# Shaping a nanobody against a G3E family GTPase

The target is a G3E family GTPase from Gemmiger formicilis.

Target sequence, possibly a single domain of the protein: MFTSWGHETAHKYSHDELESILTTLDSGEYGAVLRAKGIVDGGDTWYEFDMVPGEHEIRTCGPDVTGKVCVIGSQLKEHEVEELFHA

Starting nanobody sequence: QVQLQESGGGLVQPGGSLRLSCAASGSLSEDDILGWYRQAPGKQREQVATIFGRGITEYADSVKGRFTISRDNAKNTVYLQMNSLKPEDTAVYYCNAIRYDLYRGQSESWGQGTQVTVSS

Here is the predicted structure of the unmutated complex.
Amino acid sequence: MFTSWGHETAHKYSHDELESILTTLDSGEYGAVLRAKGIVDGGDTWYEFDMVPGEHEIRTCGPDVTGKVCVIGSQLKEHEVEELFHA
Amino acid sequence: QVQLQESGGGLVQPGGSLRLSCAASGSLSEDDILGWYRQAPGKQREQVATIFGRGITEYADSVKGRFTISRDNAKNTVYLQMNSLKPEDTAVYYCNAIRYDLYRGQSESWGQGTQVTVSS
């Protein structure tokens, strides 16, 4: 069954941290992830990311009020996903 | 919130086929999780089929190979093709949409249901 997990986050993410998070989601360790997307505070800049199985993209973007992340998949380990994003 | 309306239910003999349609009142997104669920009298509602994106699907074991979920983005419509129907497929079938919008959060919509009866 497909479900979604989403959260607002005040955590600041480096580019390397986002790369690690998205790679981990794509591994299948936290369930069958079909899509991840978000806009987050990176400190000196903001990042927009998008992920589907086998590929992802991280782009710089303008600021928003708060960081927002969403993960869509099957049998998601939502608590572990929350911890992975420091949300 | 999108409103959903099912159609296509009815009475059919075992081995027959039906095609259910679910029309959405607003635009459907590729990020929407769309699905069909069913509930027989005295039983809990169960997943039948879900579709995400342009064709990522998931089916209950009991319907694999017999049922096919699809969507038509131009018509904002989700379909369930049901073949080789059995008496145990008798239920009210519900269309479901789950949407996560980064700015608006998660919402879930259900249709009112359409009755499918498989009986000789």
């Amino acid at each position: 069954m497909f479900t979604s997990w989403g959260h607002e986050t005040a955590h600041k993410y480096s580019h390397d941290e986002l790369e690690s998070i998205l790679t981990t989601l794509d591994s299948g360790e936290y369930g069958a992830v079909l899509r991840a997307k978000g806009i987050v505070d990176g400190g000196d800049t903001w990042y927009e990311f998008d992920m589907v199985p086998g590929e992802h993209e991280i782009r710089t973007c303008g600021p928003d009020v708060t960081g927002k992340v969403c993960v869509i998949g099957s049998q998601l380990k939502e608590h572990e996903v929350e911890e992975l994003f420091h949300a | 919130q999108v409103q959903l309306q099912e159609s296509g239910g009815g009475l059919v003999q075992p081995g027959g086929s039906l095609r259910l349609s679910c029309a959405a009142s607003g635009s459907l997104s590729e990020d929407d999780i769309l699905g069909w669920y069913r509930q027989a009298p005295g039983k809990q509602r169960e997943q039948v089929a879900t579709i995400f994106g342009r064709g990522i699907t998931e089916y209950a074991d009991s319907v694999k190979g017999r049922f096919t979920i699809s969507r038509d983005n131009a018509k904002n419509t989700v379909y369930l093709q049901m073949n080789s129907l059995k008496p145990e497929d008798t239920a009210v079938y519900y269309c479901n949409a789950i949407r996560y919008d980064l700015y608006r959060g998660q919402s879930e919509s259900w249709g009112q249901g359409t009755q499918v009866t498989v009986s000789s």

Every structure here is computed, and every verdict on binding comes from those models rather than from measurement.

## CDR2 and the start of the target chain

We begin with I56D, numbering each chain sequentially. The binder's Ile56, in CDR2, rests against target Phe2 and Leu34. Predicted binding is reduced, and the model cannot place the nanobody reliably. The starting design probably depends on that hydrophobic contact, which a short, charged side chain replaces poorly.

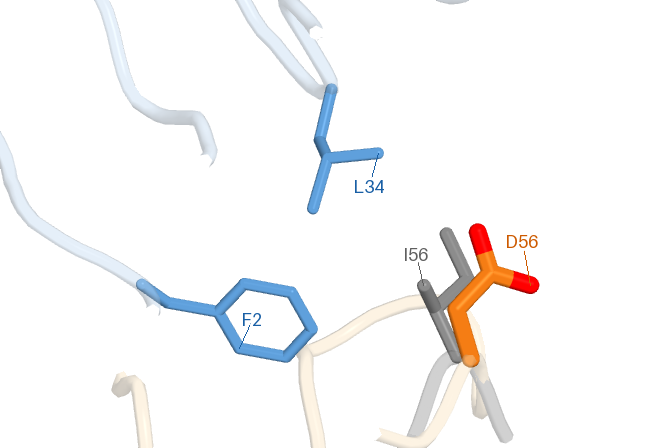
I56D laid onto the earlier pose near target Phe2 and Leu34, with the old side chain gray, the new one orange and target residues blue. These views use one predicted model apiece and draw its polar contacts as dashes; the text goes by what most predictions agree on, which may be fewer bonds.

Two residues along comes E58K. The binder's Glu58 lies against target Met1 and Phe2, hydrogen bonding to their backbone and to Ser74. The result is a predicted loss, with no dependable pose. Lysine reverses the charge and cannot accept hydrogen bonds, which may be the cause.

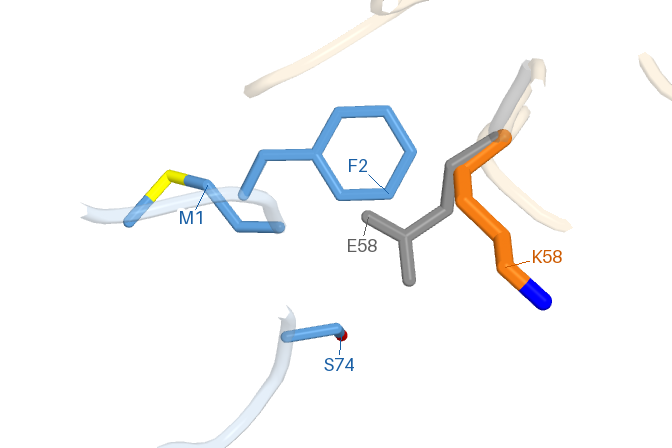
E58K laid onto the earlier pose, with target Met1, Phe2 and Ser74.

Now consider F52Y/Y100E/L102Q. In CDR2, Phe52 touches target Phe2, Leu34, Arg35 and Ile72. In CDR3, Tyr100 meets target Gly6 and Cys70 and bonds to the His7 backbone, while Leu102 covers target Gly38, Lys68 and Val69. By the model, this variant is less likely to bind, and its placement is uncertain. All three mutations add polarity, plausibly weakening the packing, but we cannot single one out.

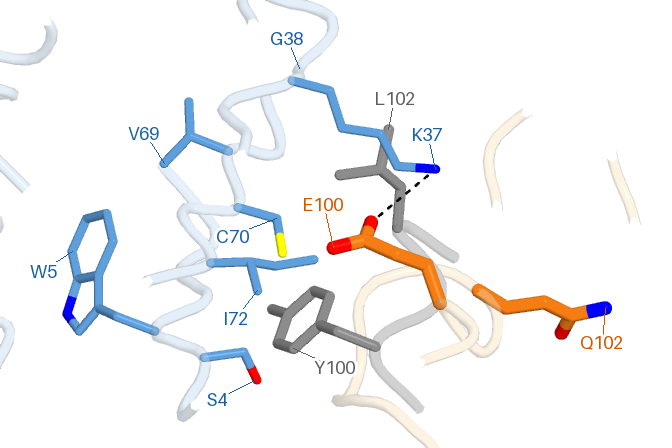
Y100E and L102Q among target Ser4, Trp5, Lys37, Gly38, Val69, Cys70 and Ile72.

I56E returns to the binder isoleucine beside target Phe2 and Leu34. It is predicted to impair binding, and no clear pose emerges. Glutamate's extra length over aspartate apparently does not make up for the lost isoleucine.

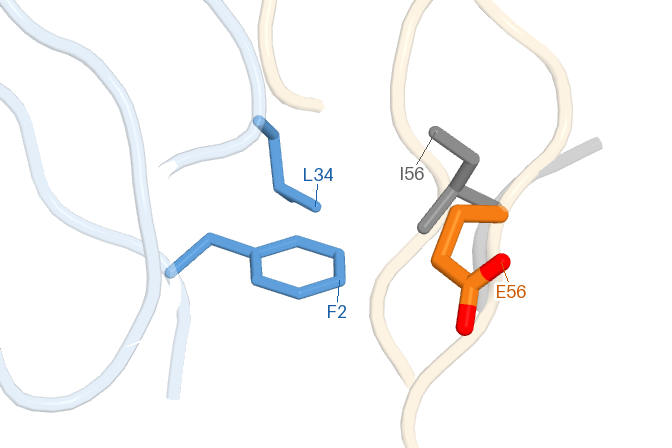
I56E overlaid on the earlier pose beside target Phe2 and Leu34.

## CDR3 and CDR1 along the target's strands

Still working from the starting design, we come to I33V/Y100E/Y103W. Ile33 in CDR1 contacts target Phe2, Thr3 and Ile72, and Tyr100 sits by target Gly6, His7 and Cys70. Tyr103 in CDR3 hydrogen bonds to target Asp64 and leans on Lys68. Predicted binding falls, leaving no trustworthy contacts to inspect. Y100E has now appeared in two losses, though never alone.

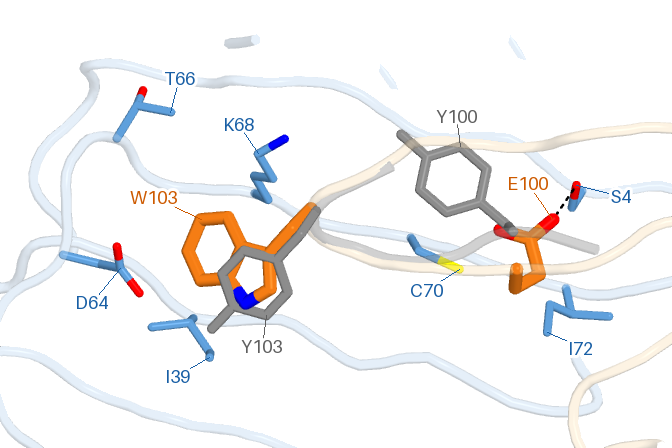
Y100E and Y103W with target residues including Ser4, Asp64, Lys68 and Cys70.

Q106L replaces a CDR3 glutamine that hydrogen bonds to target Ser4. We get a predicted loss and an unsettled pose. Leucine is similar in size but lacks the amide, suggesting that the hydrogen bond matters.

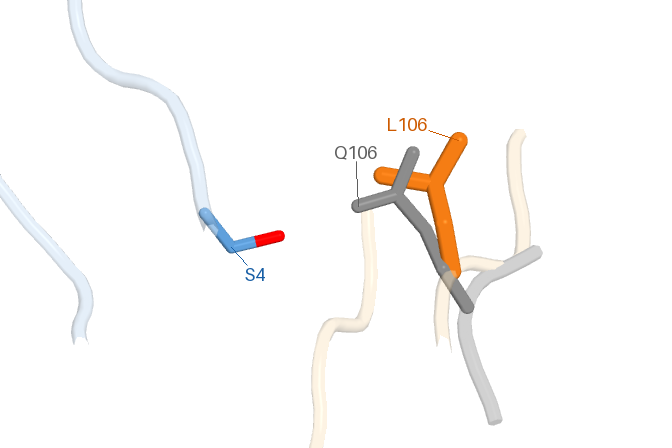
Q106L laid onto the earlier pose next to target Ser4.

The next trial is T50A/Y100H/R104E. Thr50 in CDR2 touches target Phe2, Tyr100 has its contacts with target Gly6, His7 and Cys70, and Arg104 in CDR3 has no lasting partner. Predicted binding is improved, and all three mutations carry forward as the best design so far. Ala50 still touches target Phe2. His100 keeps target Gly6 and Cys70 and trades the bond to His7 for one to Ser4, while the binder's Leu102 also reaches Cys70. The smaller, polar ring may suit this strand surface, though the credit belongs to the set.

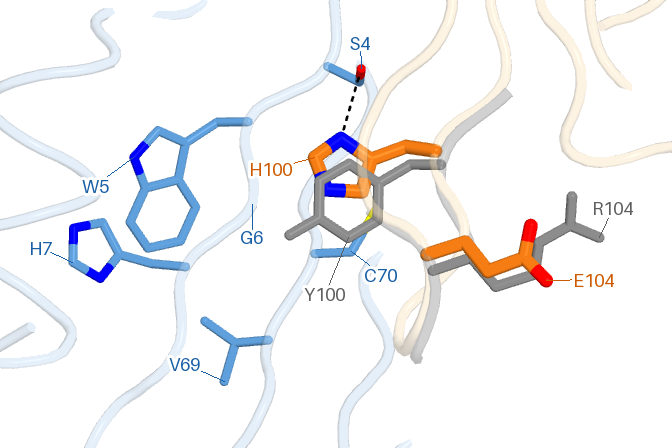
Y100H and R104E with target Ser4, Trp5, Gly6, His7, Val69 and Cys70.

On that design we try E58F/L102E/Y103D. Glu58 holds the backbone of target Met1 and Phe2, Leu102 spans target Lys37, Gly38 and Lys68 through Cys70, and Tyr103 engages target Asp64 and Lys68. The predicted loss is large, and the model finds no convincing arrangement. Lost hydrogen bonds, lost packing and a negative charge near target Asp64 could all contribute.

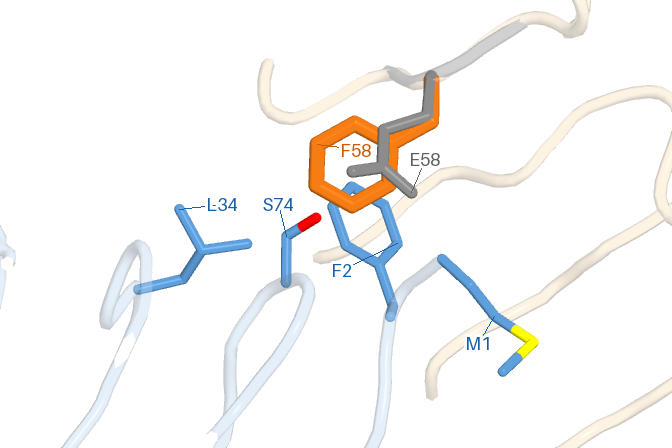
E58F overlaid on the earlier pose, with target Met1, Phe2, Leu34 and Ser74.

What about I33K? This CDR1 isoleucine nestles against target Phe2, Thr3 and Ile72. The variant is far less likely to bind, by the model, and cannot be placed with confidence. Burying a charge in this mostly hydrophobic spot is probably costly.

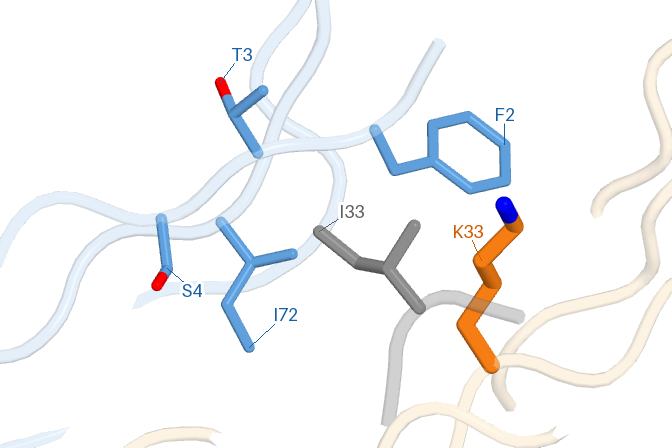
I33K with target Phe2, Thr3, Ser4 and Ile72.

## Around target Phe2 and Ser4

I56D/I98R changes two binder isoleucines: Ile56, against target Phe2 and Leu34, and Ile98 in CDR3, which only grazes target Ser4. The pair brings a predicted gain, and both join the best design so far. Asp56 keeps only target Leu34, while Arg98 hydrogen bonds to the target's Phe2 backbone. Recall that I56D alone was a loss in the starting design. The new bond may outweigh that cost, or the intervening mutations may have made aspartate tolerable.

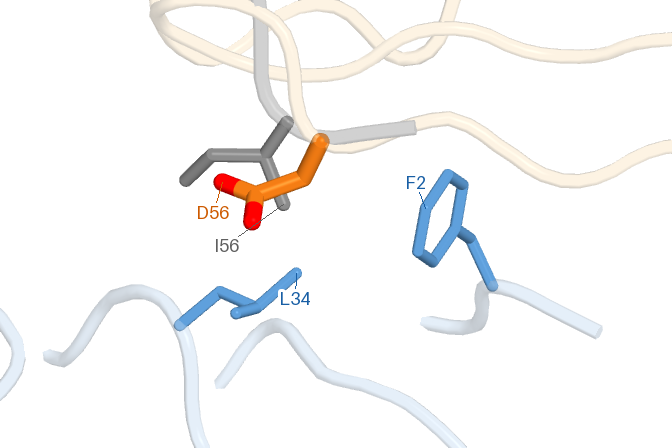
I56D beside target Phe2 and Leu34.

A50Y/R98L alters two binder contacts with target Phe2, the packing of Ala50 and the hydrogen bond from Arg98. Predicted binding drops sharply, with no reliable pose. Tyrosine may crowd the space that alanine fits, and leucine cannot supply arginine's bond.

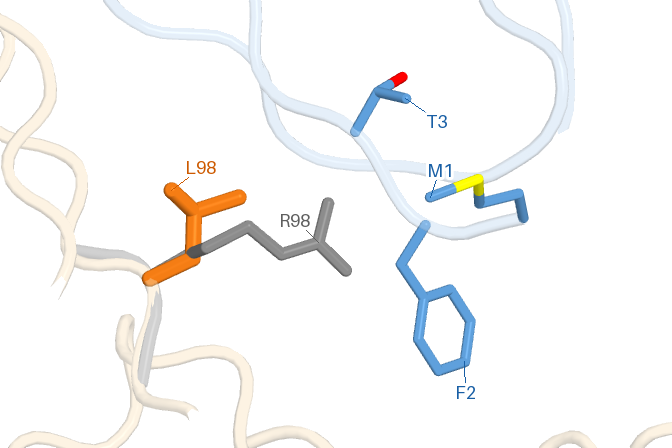
R98L laid onto the earlier pose, with target Met1, Phe2 and Thr3.

In A50M/Q106W, the same alanine changes along with Gln106, which now bonds to both the side chain and backbone of target Ser4. This is predicted to impair binding. Met50 still meets target Phe2, but Trp106 merely rests on target Ser4, and the binder's Glu58 loses its bond to the Phe2 backbone. Some added packing elsewhere seems unable to repay the missing hydrogen bonds.

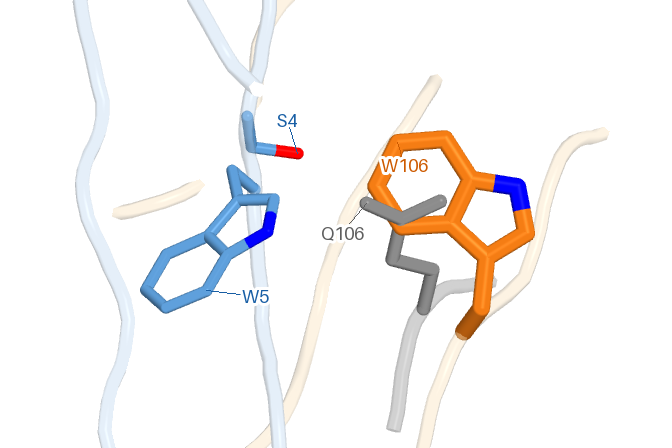
Q106W beside target Ser4 and Trp5.

Now we see E58F alone, replacing the binder glutamate that grips the backbone of target Met1 and Phe2. Predicted binding is greatly reduced. Phe58 still lies against both residues but makes neither hydrogen bond. Together with E58K, this suggests that the position needs an acceptor, and that contact alone is not enough.

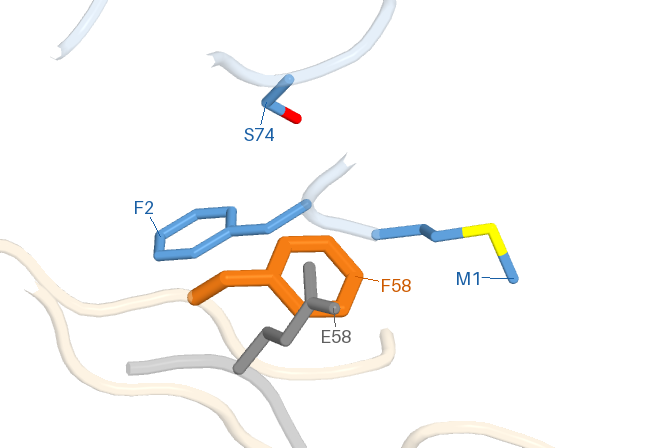
E58F with target Met1, Phe2 and Ser74.

## The rim and the surface around target Arg35

S29F changes a CDR1 serine with no persistent target contact. The model makes this variant more likely to bind, so Phe29 stays. It has no persistent contact either, although the binder's Arg54 now touches target Val52. An indirect effect on the loops is possible, but the contacts give no clear explanation.

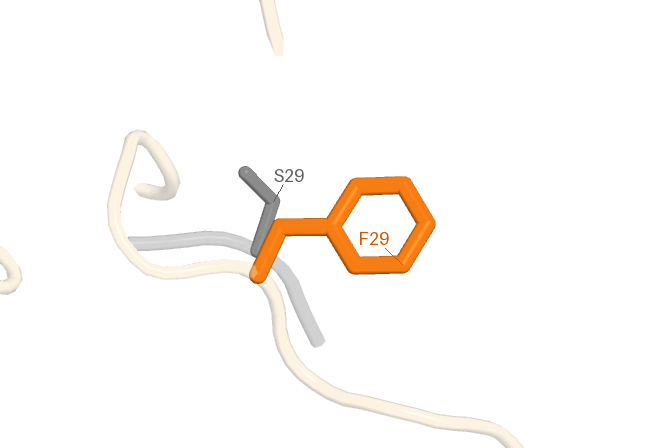
S29F, with no target residue near enough to draw.

Next is F52Y/L102V. Phe52 sits among target Phe2, Leu34, Arg35 and Ile72, and Leu102 covers target Lys37, Gly38 and Lys68 through Cys70. The outcome is a predicted loss. Tyr52 lets go of target Arg35, and Val102 no longer reaches target Val69 or Cys70. The binder's His100 also loses a backbone bond to target Lys37, and Tyr103 loses both its partners. CDR3 seems less well seated, and a new salt bridge from binder Glu30 to target Arg35 does not rescue the design.

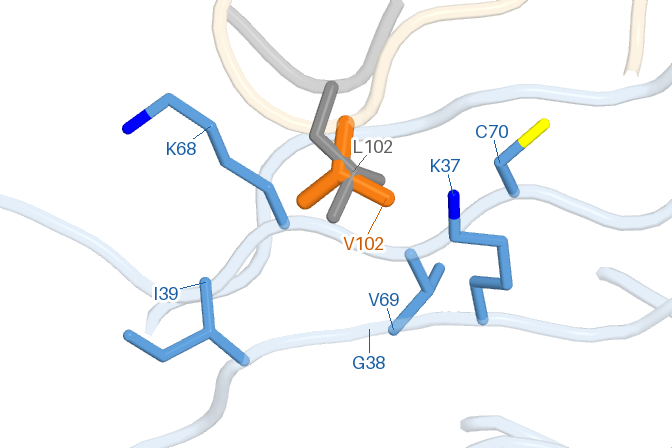
L102V with target Lys37, Gly38, Ile39, Lys68, Val69 and Cys70.

G53L adds a side chain at a CDR2 glycine that has no regular partner on the target. Predicted binding improves, and Leu53 enters the best design so far. It makes no steady contact itself. The binder's Arg54 now lies against target Arg35, despite their like charges, and Ile33 loses target Ile72. These shifts do not readily explain the gain; perhaps replacing glycine stiffens the loop.

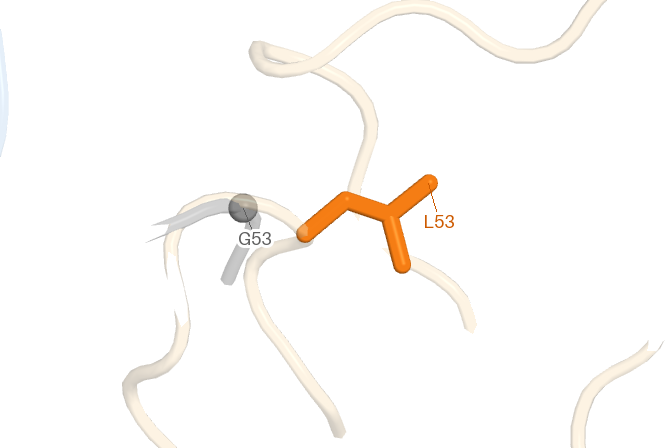
G53L, with no target residue within drawing range.

D31M/R98L replaces two charged binder residues. Asp31 in CDR1 forms salt bridges with target Arg35 and Lys37 and touches Ile72, while Arg98 bonds to the target's Phe2 backbone. A large predicted loss follows. Neither new side chain holds on to the target, and the binder's Phe52 slips off Arg35 and Ile72. Binder Asp32 takes over the salt bridges, apparently without making up the difference.

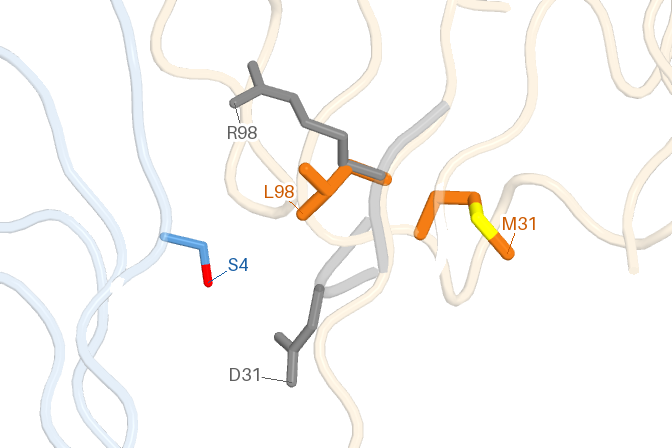
D31M and R98L near target Ser4, with the old binder laid onto the new pose.

F52Y/Y103F adds one hydroxyl and removes another. Phe52 contacts target Phe2, Leu34, Arg35 and Ile72, and Tyr103 bonds to target Asp64 while resting on Lys68. By the model, binding becomes much less likely. Tyr52 again loses target Arg35, and Phe103 touches target Ile39 and Lys68 but cannot bond to Asp64. Either change could be responsible, and neither is kept.

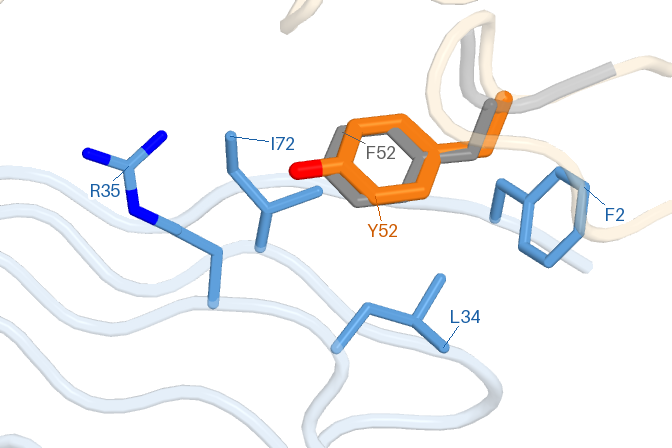
F52Y among target Phe2, Leu34, Arg35 and Ile72.

## What the target wants from a binder

The best design overall carries S29F/T50A/G53L/I56D/I98R/Y100H/R104E. Its predicted binding is greatly improved over the start, and its interface is modelled with confidence.

Its sequence is: QVQLQESGGGLVQPGGSLRLSCAASGSLFEDDILGWYRQAPGKQREQVAAIFLRGDTEYADSVKGRFTISRDNAKNTVYLQMNSLKPEDTAVYYCNARRHDLYEGQSESWGQGTQVTVSS

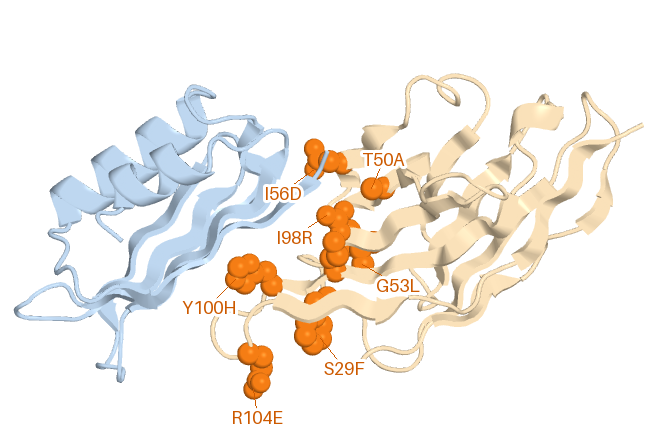
The whole final complex, target pale blue and binder pale orange, with side chains that differ from the start as orange spheres.

The predictions favor a binder that surrounds target Phe2 with nonpolar side chains: Ile33, a small Ala50 and Phe52, which also reaches target Leu34, Arg35 and Ile72. They favor hydrogen bonds along the same stretch, from Glu58 to the backbone of target Met1 and Phe2, from Arg98 to that of Phe2, and from His100 and Gln106 to target Ser4. Single mutations support binder positions 33, 58 and 106 most directly.

Farther across the surface, the favored design offers an acidic Asp31 to target Arg35 and Lys37, a full-length Leu102 to the patch around target Gly38 and Val69, and the Tyr103 hydroxyl to target Asp64. That evidence comes from combined mutations, so it is less certain. The binder's Phe29 and Leu53 each improve predicted binding without a steady contact of their own.

The predictions argue against lysine at binder position 33 and against giving up the hydrogen bonds at 58 or 106. Tyr52, Leu98, Glu100 and bulky residues at 50 appear only in combinations that reduce predicted binding. An acid at 56 depends on its setting: it is disfavored alone in the starting design, but accepted in the later one alongside Arg98.